Designing a Minibinder Around Phe19 of a Fic Family Protein

Phe19 is the residue to notice first on this target, a Fic family protein from Actinomycetes. It belongs to a loop running from His17 to Gly22, part of the conserved motif that marks the Fic family. Around the loop, helices supply greasy side chains such as Phe13, Val26, Leu29 and Phe32, along with two arginines, Arg12 and Arg25. A binder here has to deal with a polar loop and an oily helical surface at once.

The target sequence: MTFEDICDFHYRFELIHPFQDGNGRVGRLVMFGQCLANGIMPFIVTDAEKAFYYRGLAEYEQTWGFLRDTLRHFQDLYVERYRRYLPTGG

The binder is a 64-residue minibinder built from three helices. Its first helix runs past the loop and along the target's helices, its second covers Phe32, Leu29 and Arg25, and its third returns to the loop.

The starting design: MREAFRARLRPVIRRVVRAMLRHVRHGRISPRFLEERLEEFGDSDGARFFLRIFAEVVREERRR

Modelled complex:
């Protein structure tokens, strides 16, 4: 899977809303693990910046790039926070 | 409809869990970091679904 494929899967996951509750957290953890499985830098969505993440989902059909760019920002935060656990050489 | 998608999620989640466990074993993710991500789930329908599959994979990995 590419980073773009992972973004699309996450959007579709949240759109389908498969569970009564916990969809956001499960969907985000699945996204984290898909990054790991494909040698892609993972990330977490911080509470302070969740508004951008939700906007990215809401705008995805018109402007898919907003979600992508928001998630790449979270990747940068993850790199700074967890440097010692980074996949070396990608 | 949701039931069909949940069935398709099972192999996806299994792959995700195996990747996370592999990264913990190789020191790329600390066990504490992973525990914190799982603790953030709380008690939810999604959490129960994910954690049931997590437990299945852990048991399978221990049998090896």
């Amino acid at each position: 899977m590419t980073f773009e494929d992972i973004c699309d899967f996450h959007y579709r996951f949240e759109l389908i809303h498969p569970f009564q509750d916990g969809n956001g957290r499960v969907g985000r953890l699945v996204m984290f693990g898909q990054c790991l499985a494909n040698g892609i830098m993972p990330f977490i969505v911080t509470d302070a910046e969740k508004a951008f993440y939700y906007r990215g989902l809401a705008e995805y059909e018109q402007t898919w790039g907003f979600l992508r760019d928001t998630l790449r920002h979270f990747q940068d935060l993850y790199v700074e926070r967890y440097r010692r656990y980074l996949p070396t050489g990608g | 409809m949701r039931e069909a998608f949940r069935a398709r999620l099972r192999p996806v989640i299994r792959r995700v869990v195996r990747a996370m466990l592999r990264h913990v074993r190789h020191g790329r993710i600390s066990p504490r970091f992973l525990e914190e991500r799982l603790e953030e789930f709380g008690d939810s329908d999604g959490a129960r679904f994910f954690l049931r599959i997590f437990a299945e994979v852990v048991r399978e990995e221990r049998r090896r």

Every structure and every verdict below is computed, and nothing here has been measured in a laboratory. Each candidate is compared with the reference, meaning the best design so far, and an edit is carried forward only when its candidate becomes the new reference.

1. Against the reference, p.Ile29Val/p.Phe33Val/p.Leu38Thr likely ties on binding. Binder residue 33, on helix 2, starts as a Phe resting against the target's Phe32, Ile44, Tyr78 and Tyr82; Val keeps all of these but Tyr78. Val29, in the loop before that helix, still meets Phe32 and Leu36, and residue 38 only grazes Leu29 either way. Perhaps the surface accepts a smaller side chain at 33 because Val is still nonpolar. The reference stays as it was.

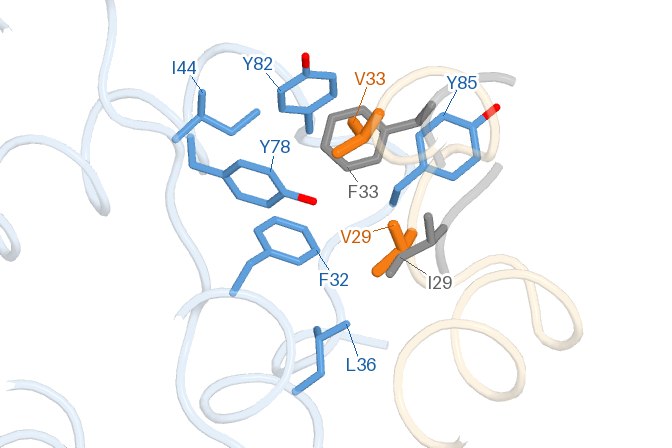
The p.Phe33Val and p.Ile29Val edits, with the old side chains in gray, the new ones in orange and target residues including Phe32, Leu36, Ile44 and Tyr82 in blue. Each close-up shows one of several predicted models, with close polar atoms joined by dashes; a bond that most other predictions lack is treated as absent in the text.

2. Entry for the p.Phe33Tyr/p.Gly46Phe candidate: a much impaired binder, by prediction. Tyr33 now only brushes the target's Phe32 and Ile44 and loses both tyrosines. Gly46, at the start of helix 3, had shared a backbone-to-backbone hydrogen bond with Asp21; Phe46 gives that up and lies against Phe19 and Val26 instead. Binder Phe41 also loses its backbone hydrogen bond to Arg25. A bulky residue 46 may not fit close to the loop, but the two edits can't be separated here. The reference is unchanged.

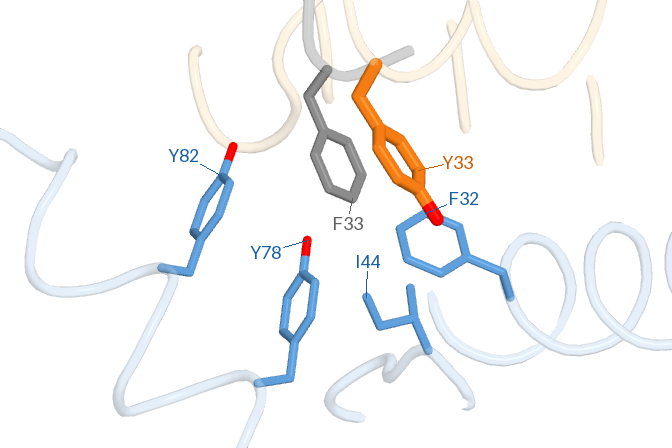
The p.Phe33Tyr edit beside the target's Phe32, Ile44, Tyr78 and Tyr82.

3. After p.Arg8Glu/p.Glu40Ser/p.Gly46Ala, the binder is predicted to hold on to the target more tightly than the reference does. Residue 8, on helix 1, has no lasting contact as Arg, but as Glu it forms a salt bridge with the target's Arg12, a natural match of opposite charges. Ala46 keeps the backbone bond to Asp21 and adds contact with Phe19, Gly22 and Val26. Residue 40 bonds to Arg25 through its own backbone, before and after. Binder Phe41 loses its similar bond, so the gain isn't uniform, and no single edit can claim it. All three edits carry forward.

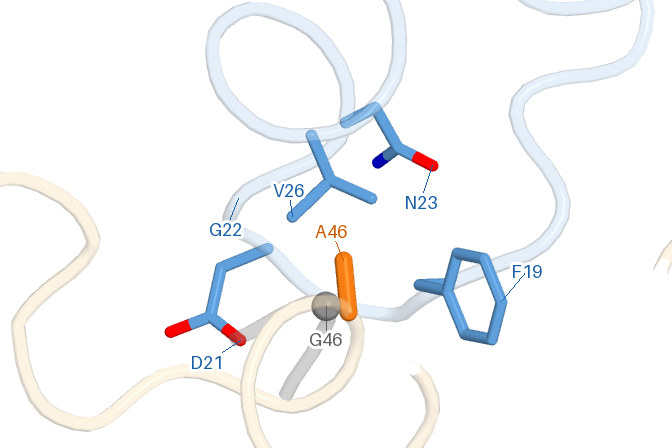
The p.Gly46Ala edit near the target's Phe19, Asp21, Gly22 and Val26.

4. Against the reference, p.His23Ala/p.Phe41Leu likely wins on binding. Residue 23, late in helix 1, touches the target's Leu36 both as His and as Ala. Residue 41, on helix 2, keeps the same neighbors as Leu that it had as Phe: Arg25, Val26 and Leu29. Elsewhere, binder Met20 loses Leu29 and Ile29 loses its firm hold on Phe32. The contacts don't explain the improvement; they show only that smaller nonpolar side chains can still cover these spots. Both edits join the reference.

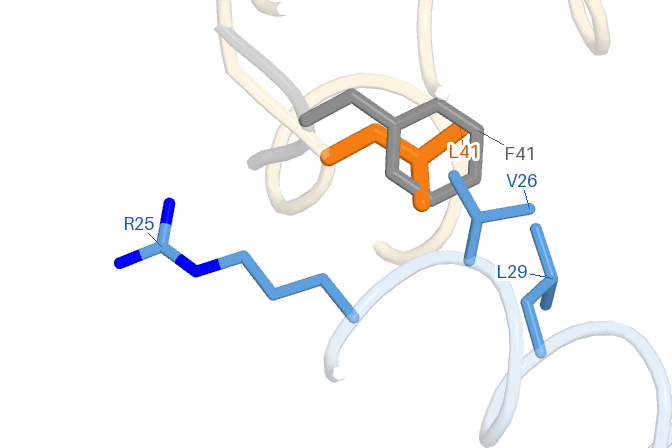
The p.Phe41Leu edit over the target's Arg25, Val26 and Leu29.

5. Entry for the p.Ser44Thr/p.Asp45Glu candidate: predicted to be an equivalent binder. Both residues face the target's loop where the binder's helix 3 begins. Thr44 stays on Asp21 and reaches Gly22 as well. Glu45 preserves everything Asp45 does: contact with Phe19 and Gln20, a side-chain hydrogen bond to the backbone of Gln20, and a backbone hydrogen bond to Asp21. Since both edits keep the chemical character of the original, a tie is unsurprising. The reference stays put.

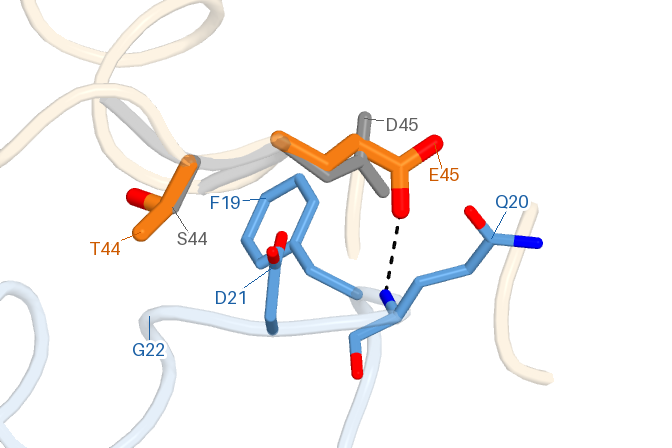
The p.Asp45Glu and p.Ser44Thr edits at the target's Phe19, Gln20, Asp21 and Gly22.

6. After p.Val12Ala/p.Ala23Ser/p.Arg37Glu, the binder is expected to hold on to the target more loosely than the reference does. Residue 12, midway along helix 1, still meets the target's Phe9 as Ala, and Ser23 still meets Leu36. Residue 37, on helix 2, grazes Leu29 and Ile44 with either charge. Binder Phe33 loses Tyr78, while Met20 regains Leu29. One possible reason is that Ala offers Phe9 less greasy surface than Val, though the contact list doesn't settle it. None of these edits is kept.

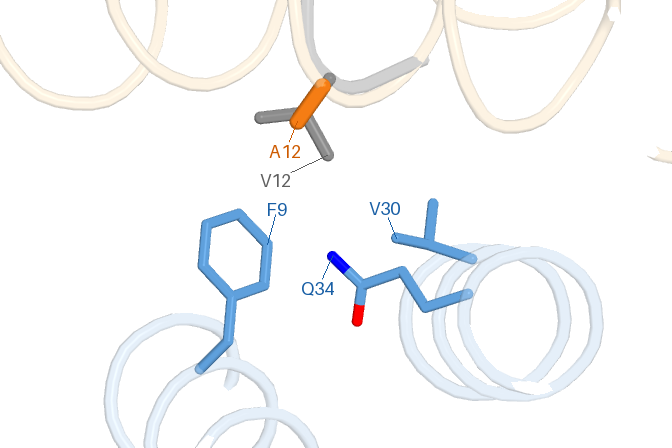
The p.Val12Ala edit beside the target's Phe9, Val30 and Gln34.

7. Against the reference, p.Ala7Arg/p.Arg28Leu likely ties on binding. Residue 7, on helix 1, has no lasting contact with the target as Ala or as Arg. Residue 28, in the loop after that helix, had none as Arg, and as Leu it just grazes Tyr78. These positions appear to lie at the margin of the interface, where even a change of charge has little to act on. The reference doesn't change.

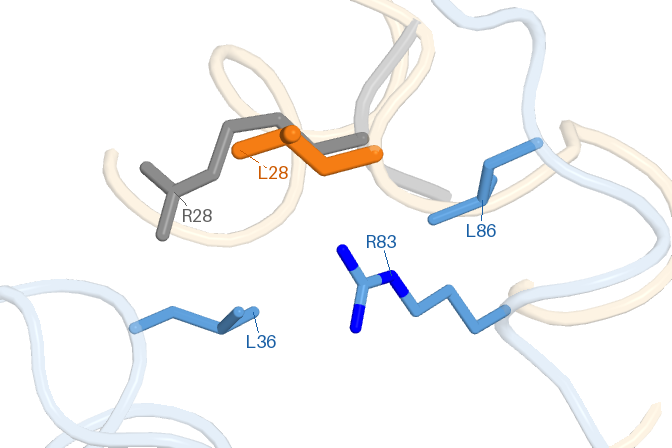
The p.Arg28Leu edit near the target's Leu36, Arg83 and Leu86.

8. Entry for the p.Leu9Phe/p.Phe33Tyr candidate: a much impaired binder, according to the model. Binder residue 9, on helix 1, keeps the target's Phe9 and Phe13 but exchanges Phe19 for Pro18. Tyr33 retains only Phe32, losing Ile44, Tyr78 and Tyr82. Nearby, Arg2 loses Pro18, Phe5 loses Arg12, and the salt bridge between Glu8 and Arg12 disappears. The larger ring at 9 may crowd its neighbors on helix 1, though Tyr33 could account for part of the drop. Neither edit is adopted.

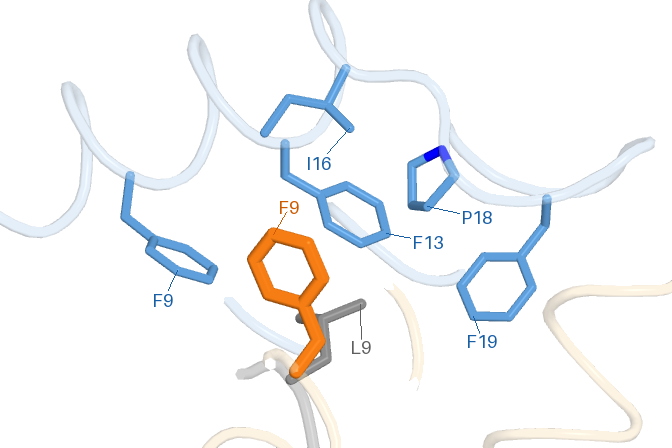
The p.Leu9Phe edit among the target's Phe9, Phe13, Pro18 and Phe19.

9. After p.Asp45Glu/p.Phe49Tyr, the binder is predicted to hold on to the target about as tightly as the reference does. Glu45 again repeats the full set of contacts made by Asp45 with Phe19, Gln20 and Asp21. Residue 49, one turn further along helix 3, rests on Phe19 as Phe and as Tyr. Binder Ser30 picks up Tyr85, while Phe33 loses Ile44. Tyr49 keeps an aromatic ring against Phe19, which may be what matters there. The reference holds.

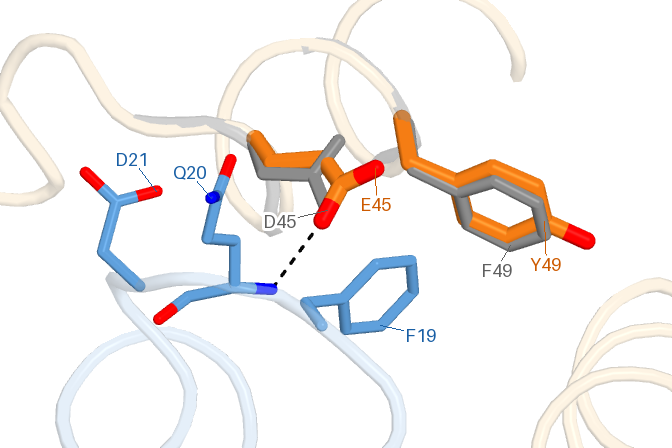
The p.Asp45Glu and p.Phe49Tyr edits around the target's Phe19, Gln20 and Asp21.

10. Against the reference, p.Ile29Lys/p.Ser44Ala likely loses on binding. Ile29 only grazes the target's Phe32, Leu36 and Tyr78 in this reference; Lys29 makes a hydrogen bond to Tyr78. Ala44 stays against Asp21, as Ser44 does. Some contacts appear, including a backbone hydrogen bond from Leu41 to Arg25, but Arg6 loses Pro18, Ala23 loses Leu36 and Phe33 loses Ile44. A charged Lys may sit poorly beside such an oily patch, even with its new bond. The reference remains.

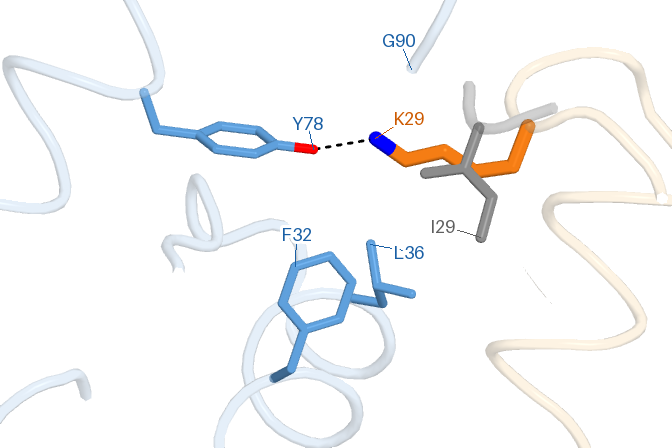
The p.Ile29Lys edit by the target's Phe32, Leu36 and Tyr78.

11. Entry for the p.Ala19Leu/p.Ala46Ile candidate: predicted to be an impaired binder. Residue 19, on helix 1, touches the target's Leu36 and Ala37 as Ala, but only Ala37 as Leu. Ile46 gathers more greasy contact, adding Phe13 and Asn23 to Phe19, Gly22 and Val26, yet gives up the backbone bond to Asp21. Leu9 also loses Phe19. Extra bulk at 46 may cost more at the loop than it earns, although Leu19 clouds the comparison. Both edits are dropped.

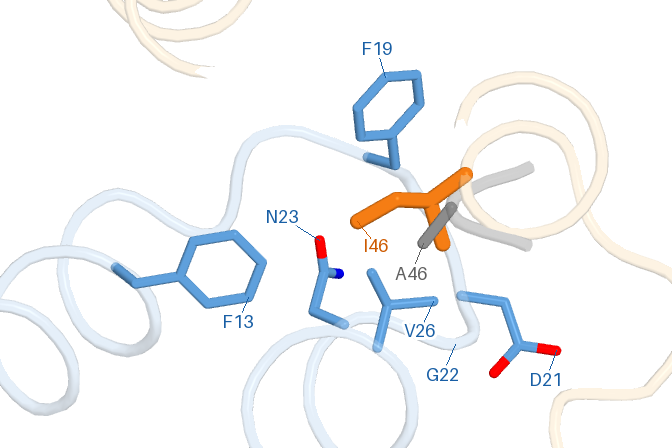
The p.Ala46Ile edit near the target's Phe13, Phe19, Asp21 and Val26.

12. After p.Arg2Ile/p.Phe5Met/p.Phe33Tyr, the binder is expected to hold on to the target more loosely than the reference does. Arg2, near the start of helix 1, lies on Pro18 and bonds through its side chain to the backbone of His17; Ile2 keeps Pro18 alone, since its side chain can't form hydrogen bonds. Met5 loses the target's Phe9 but keeps Arg12, Phe13, Ile16 and Pro18. Tyr33 is again reduced to Phe32. The three edits share the blame, and the reference stands.

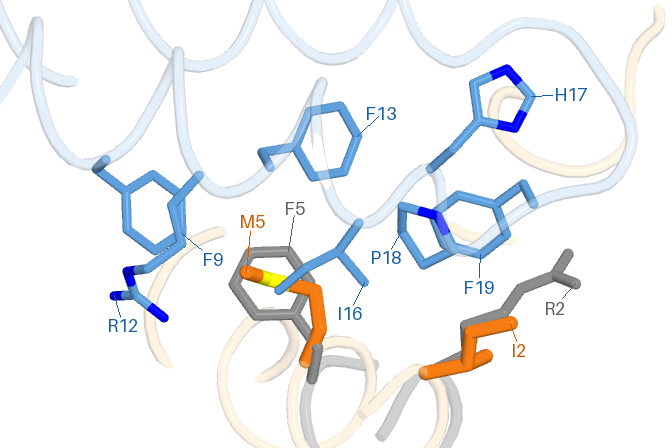
The p.Phe5Met and p.Arg2Ile edits around the target's Phe9, Phe13, His17 and Pro18.

13. Against the reference, p.Phe5Trp/p.Leu38Phe likely loses on binding. Trp5 keeps the target's Phe9, Phe13 and Ile16 but leaves Arg12 and Pro18. Phe38, on helix 2, turns Leu38's light touch on Leu29 into firm contact. Meanwhile Arg6 loses Pro18 and Glu8 loses its salt bridge with Arg12. Trp may simply be too large for residue 5's place, but Phe38 changes at the same time. Neither edit goes forward.

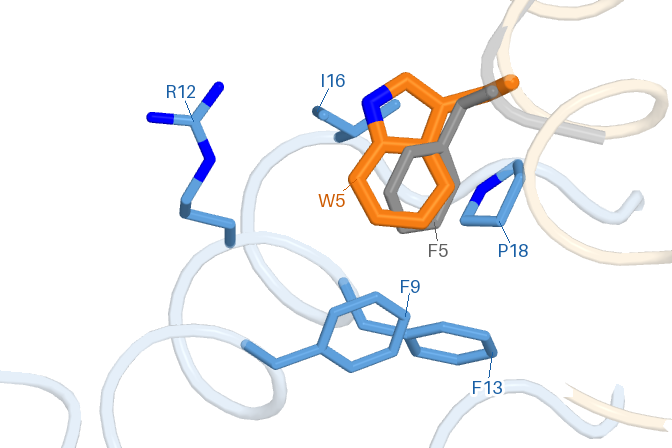
The p.Phe5Trp edit against the target's Phe9, Arg12, Phe13, Ile16 and Pro18.

14. Entry for the p.Asp45Arg/p.Ala46Trp candidate: an impaired binder, by prediction. Arg45 still lies on Phe19 but loses Gln20 and both hydrogen bonds to the loop. Trp46 reaches the target's Phe13, Phe19, Asn23 and Val26, without the backbone bond to Asp21. On helix 1, Arg2 and Arg6 lose their hydrogen bonds to the backbones of His17 and Pro18. Swapping a negative side chain for a positive one probably removes the right partner for Gln20's backbone, though Trp46 may contribute as much. The reference is kept.

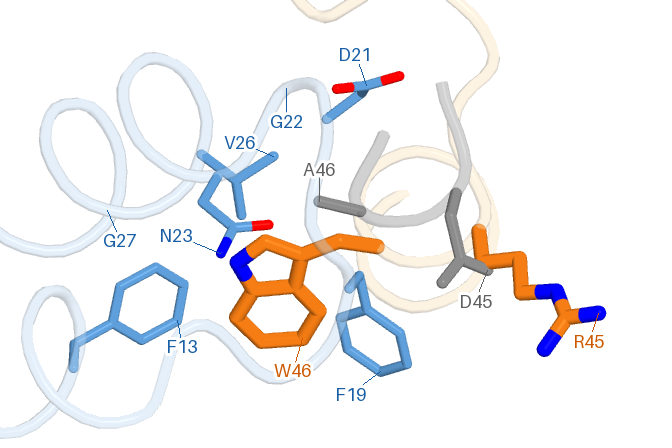
The p.Ala46Trp and p.Asp45Arg edits by the target's Phe13, Phe19, Asp21 and Val26.

15. After p.Arg37Val/p.Leu41Thr, the binder is predicted to hold on to the target more loosely than the reference does. Thr41 still touches Val26 and Leu29 but lets go of Arg25. Val37 only grazes Leu29, where Arg37 also grazed Ile44. Met20 regains Leu29, which evidently isn't enough. Thr is smaller and more polar than Leu, a likely handicap on this greasy stretch, though the change at 37 may also play a part. The reference is unaltered.

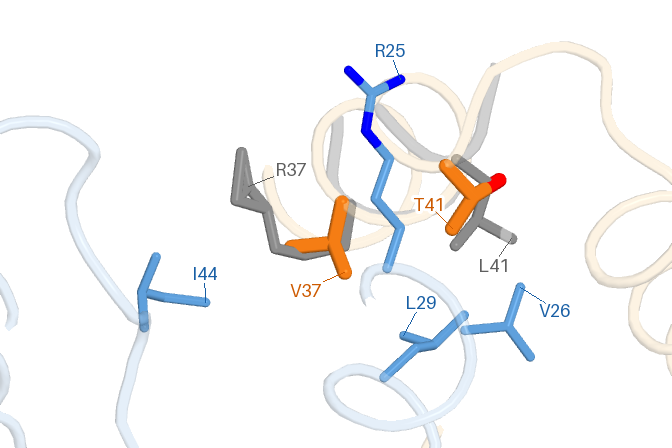
The p.Leu41Thr and p.Arg37Val edits over the target's Arg25, Val26, Leu29 and Ile44.

16. Against the reference, p.Arg2Tyr/p.Ala46Asn likely loses on binding, and by a wide margin. Tyr2 shifts to the target's Ile16, abandoning Pro18 and the hydrogen bond to His17. Asn46 keeps Phe19 and Val26 but loses Gly22 and the backbone bond to Asp21. Its neighbor Asp45, though unedited, loses Phe19 and Gln20. A larger, polar side chain at 46 may disturb the loop contacts, but Tyr2 prevents a clean verdict. Neither edit is retained.

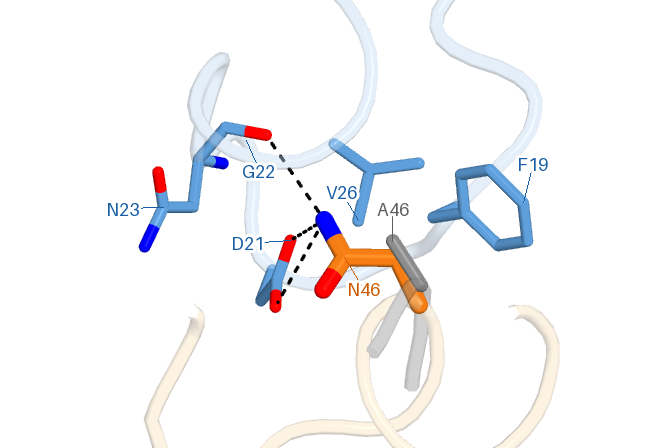
The p.Ala46Asn edit near the target's Phe19, Asp21, Gly22 and Val26.

The best design overall is therefore the reference set by the fourth candidate. It carries p.Arg8Glu/p.His23Ala/p.Glu40Ser/p.Phe41Leu/p.Gly46Ala and is predicted to bind better than the starting design, with a confidently modelled interface.

The final design: MREAFRAELRPVIRRVVRAMLRAVRHGRISPRFLEERLESLGDSDAARFFLRIFAEVVREERRR

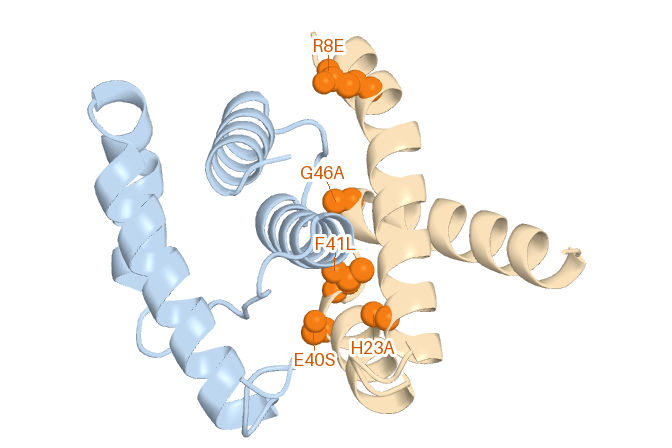
The whole final complex, with the target in pale blue, the binder in pale orange and the side chains that differ from the start as orange spheres.

What does this target want from a binder? At the loop, the predictions favor a small residue at 46: Ala is in the best design, while Phe, Ile, Trp and Asn all come with a lost backbone bond to Asp21 and a weaker prediction. Beside it, 45 favors a negative side chain; Asp and Glu look interchangeable, and Arg does not. Residue 49 accepts Phe or Tyr against Phe19.

On helix 1, Arg2 is worth keeping for its bond to His17's backbone, which both Ile and Tyr lose. Phe5 looks better than Met or Trp, and Glu8 offers a charge partner for Arg12. On helix 2, residue 41 favors a greasy side chain, with Leu doing well and Thr poorly. Residue 33 should stay nonpolar: Val ties with Phe, while Tyr appears only in weaker candidates.

The things to avoid are bulk or polarity at 46, a positive charge at 45 and a hydroxyl at 33. Most of these lessons come from edits made together, so they are leanings to test one at a time, not settled rules.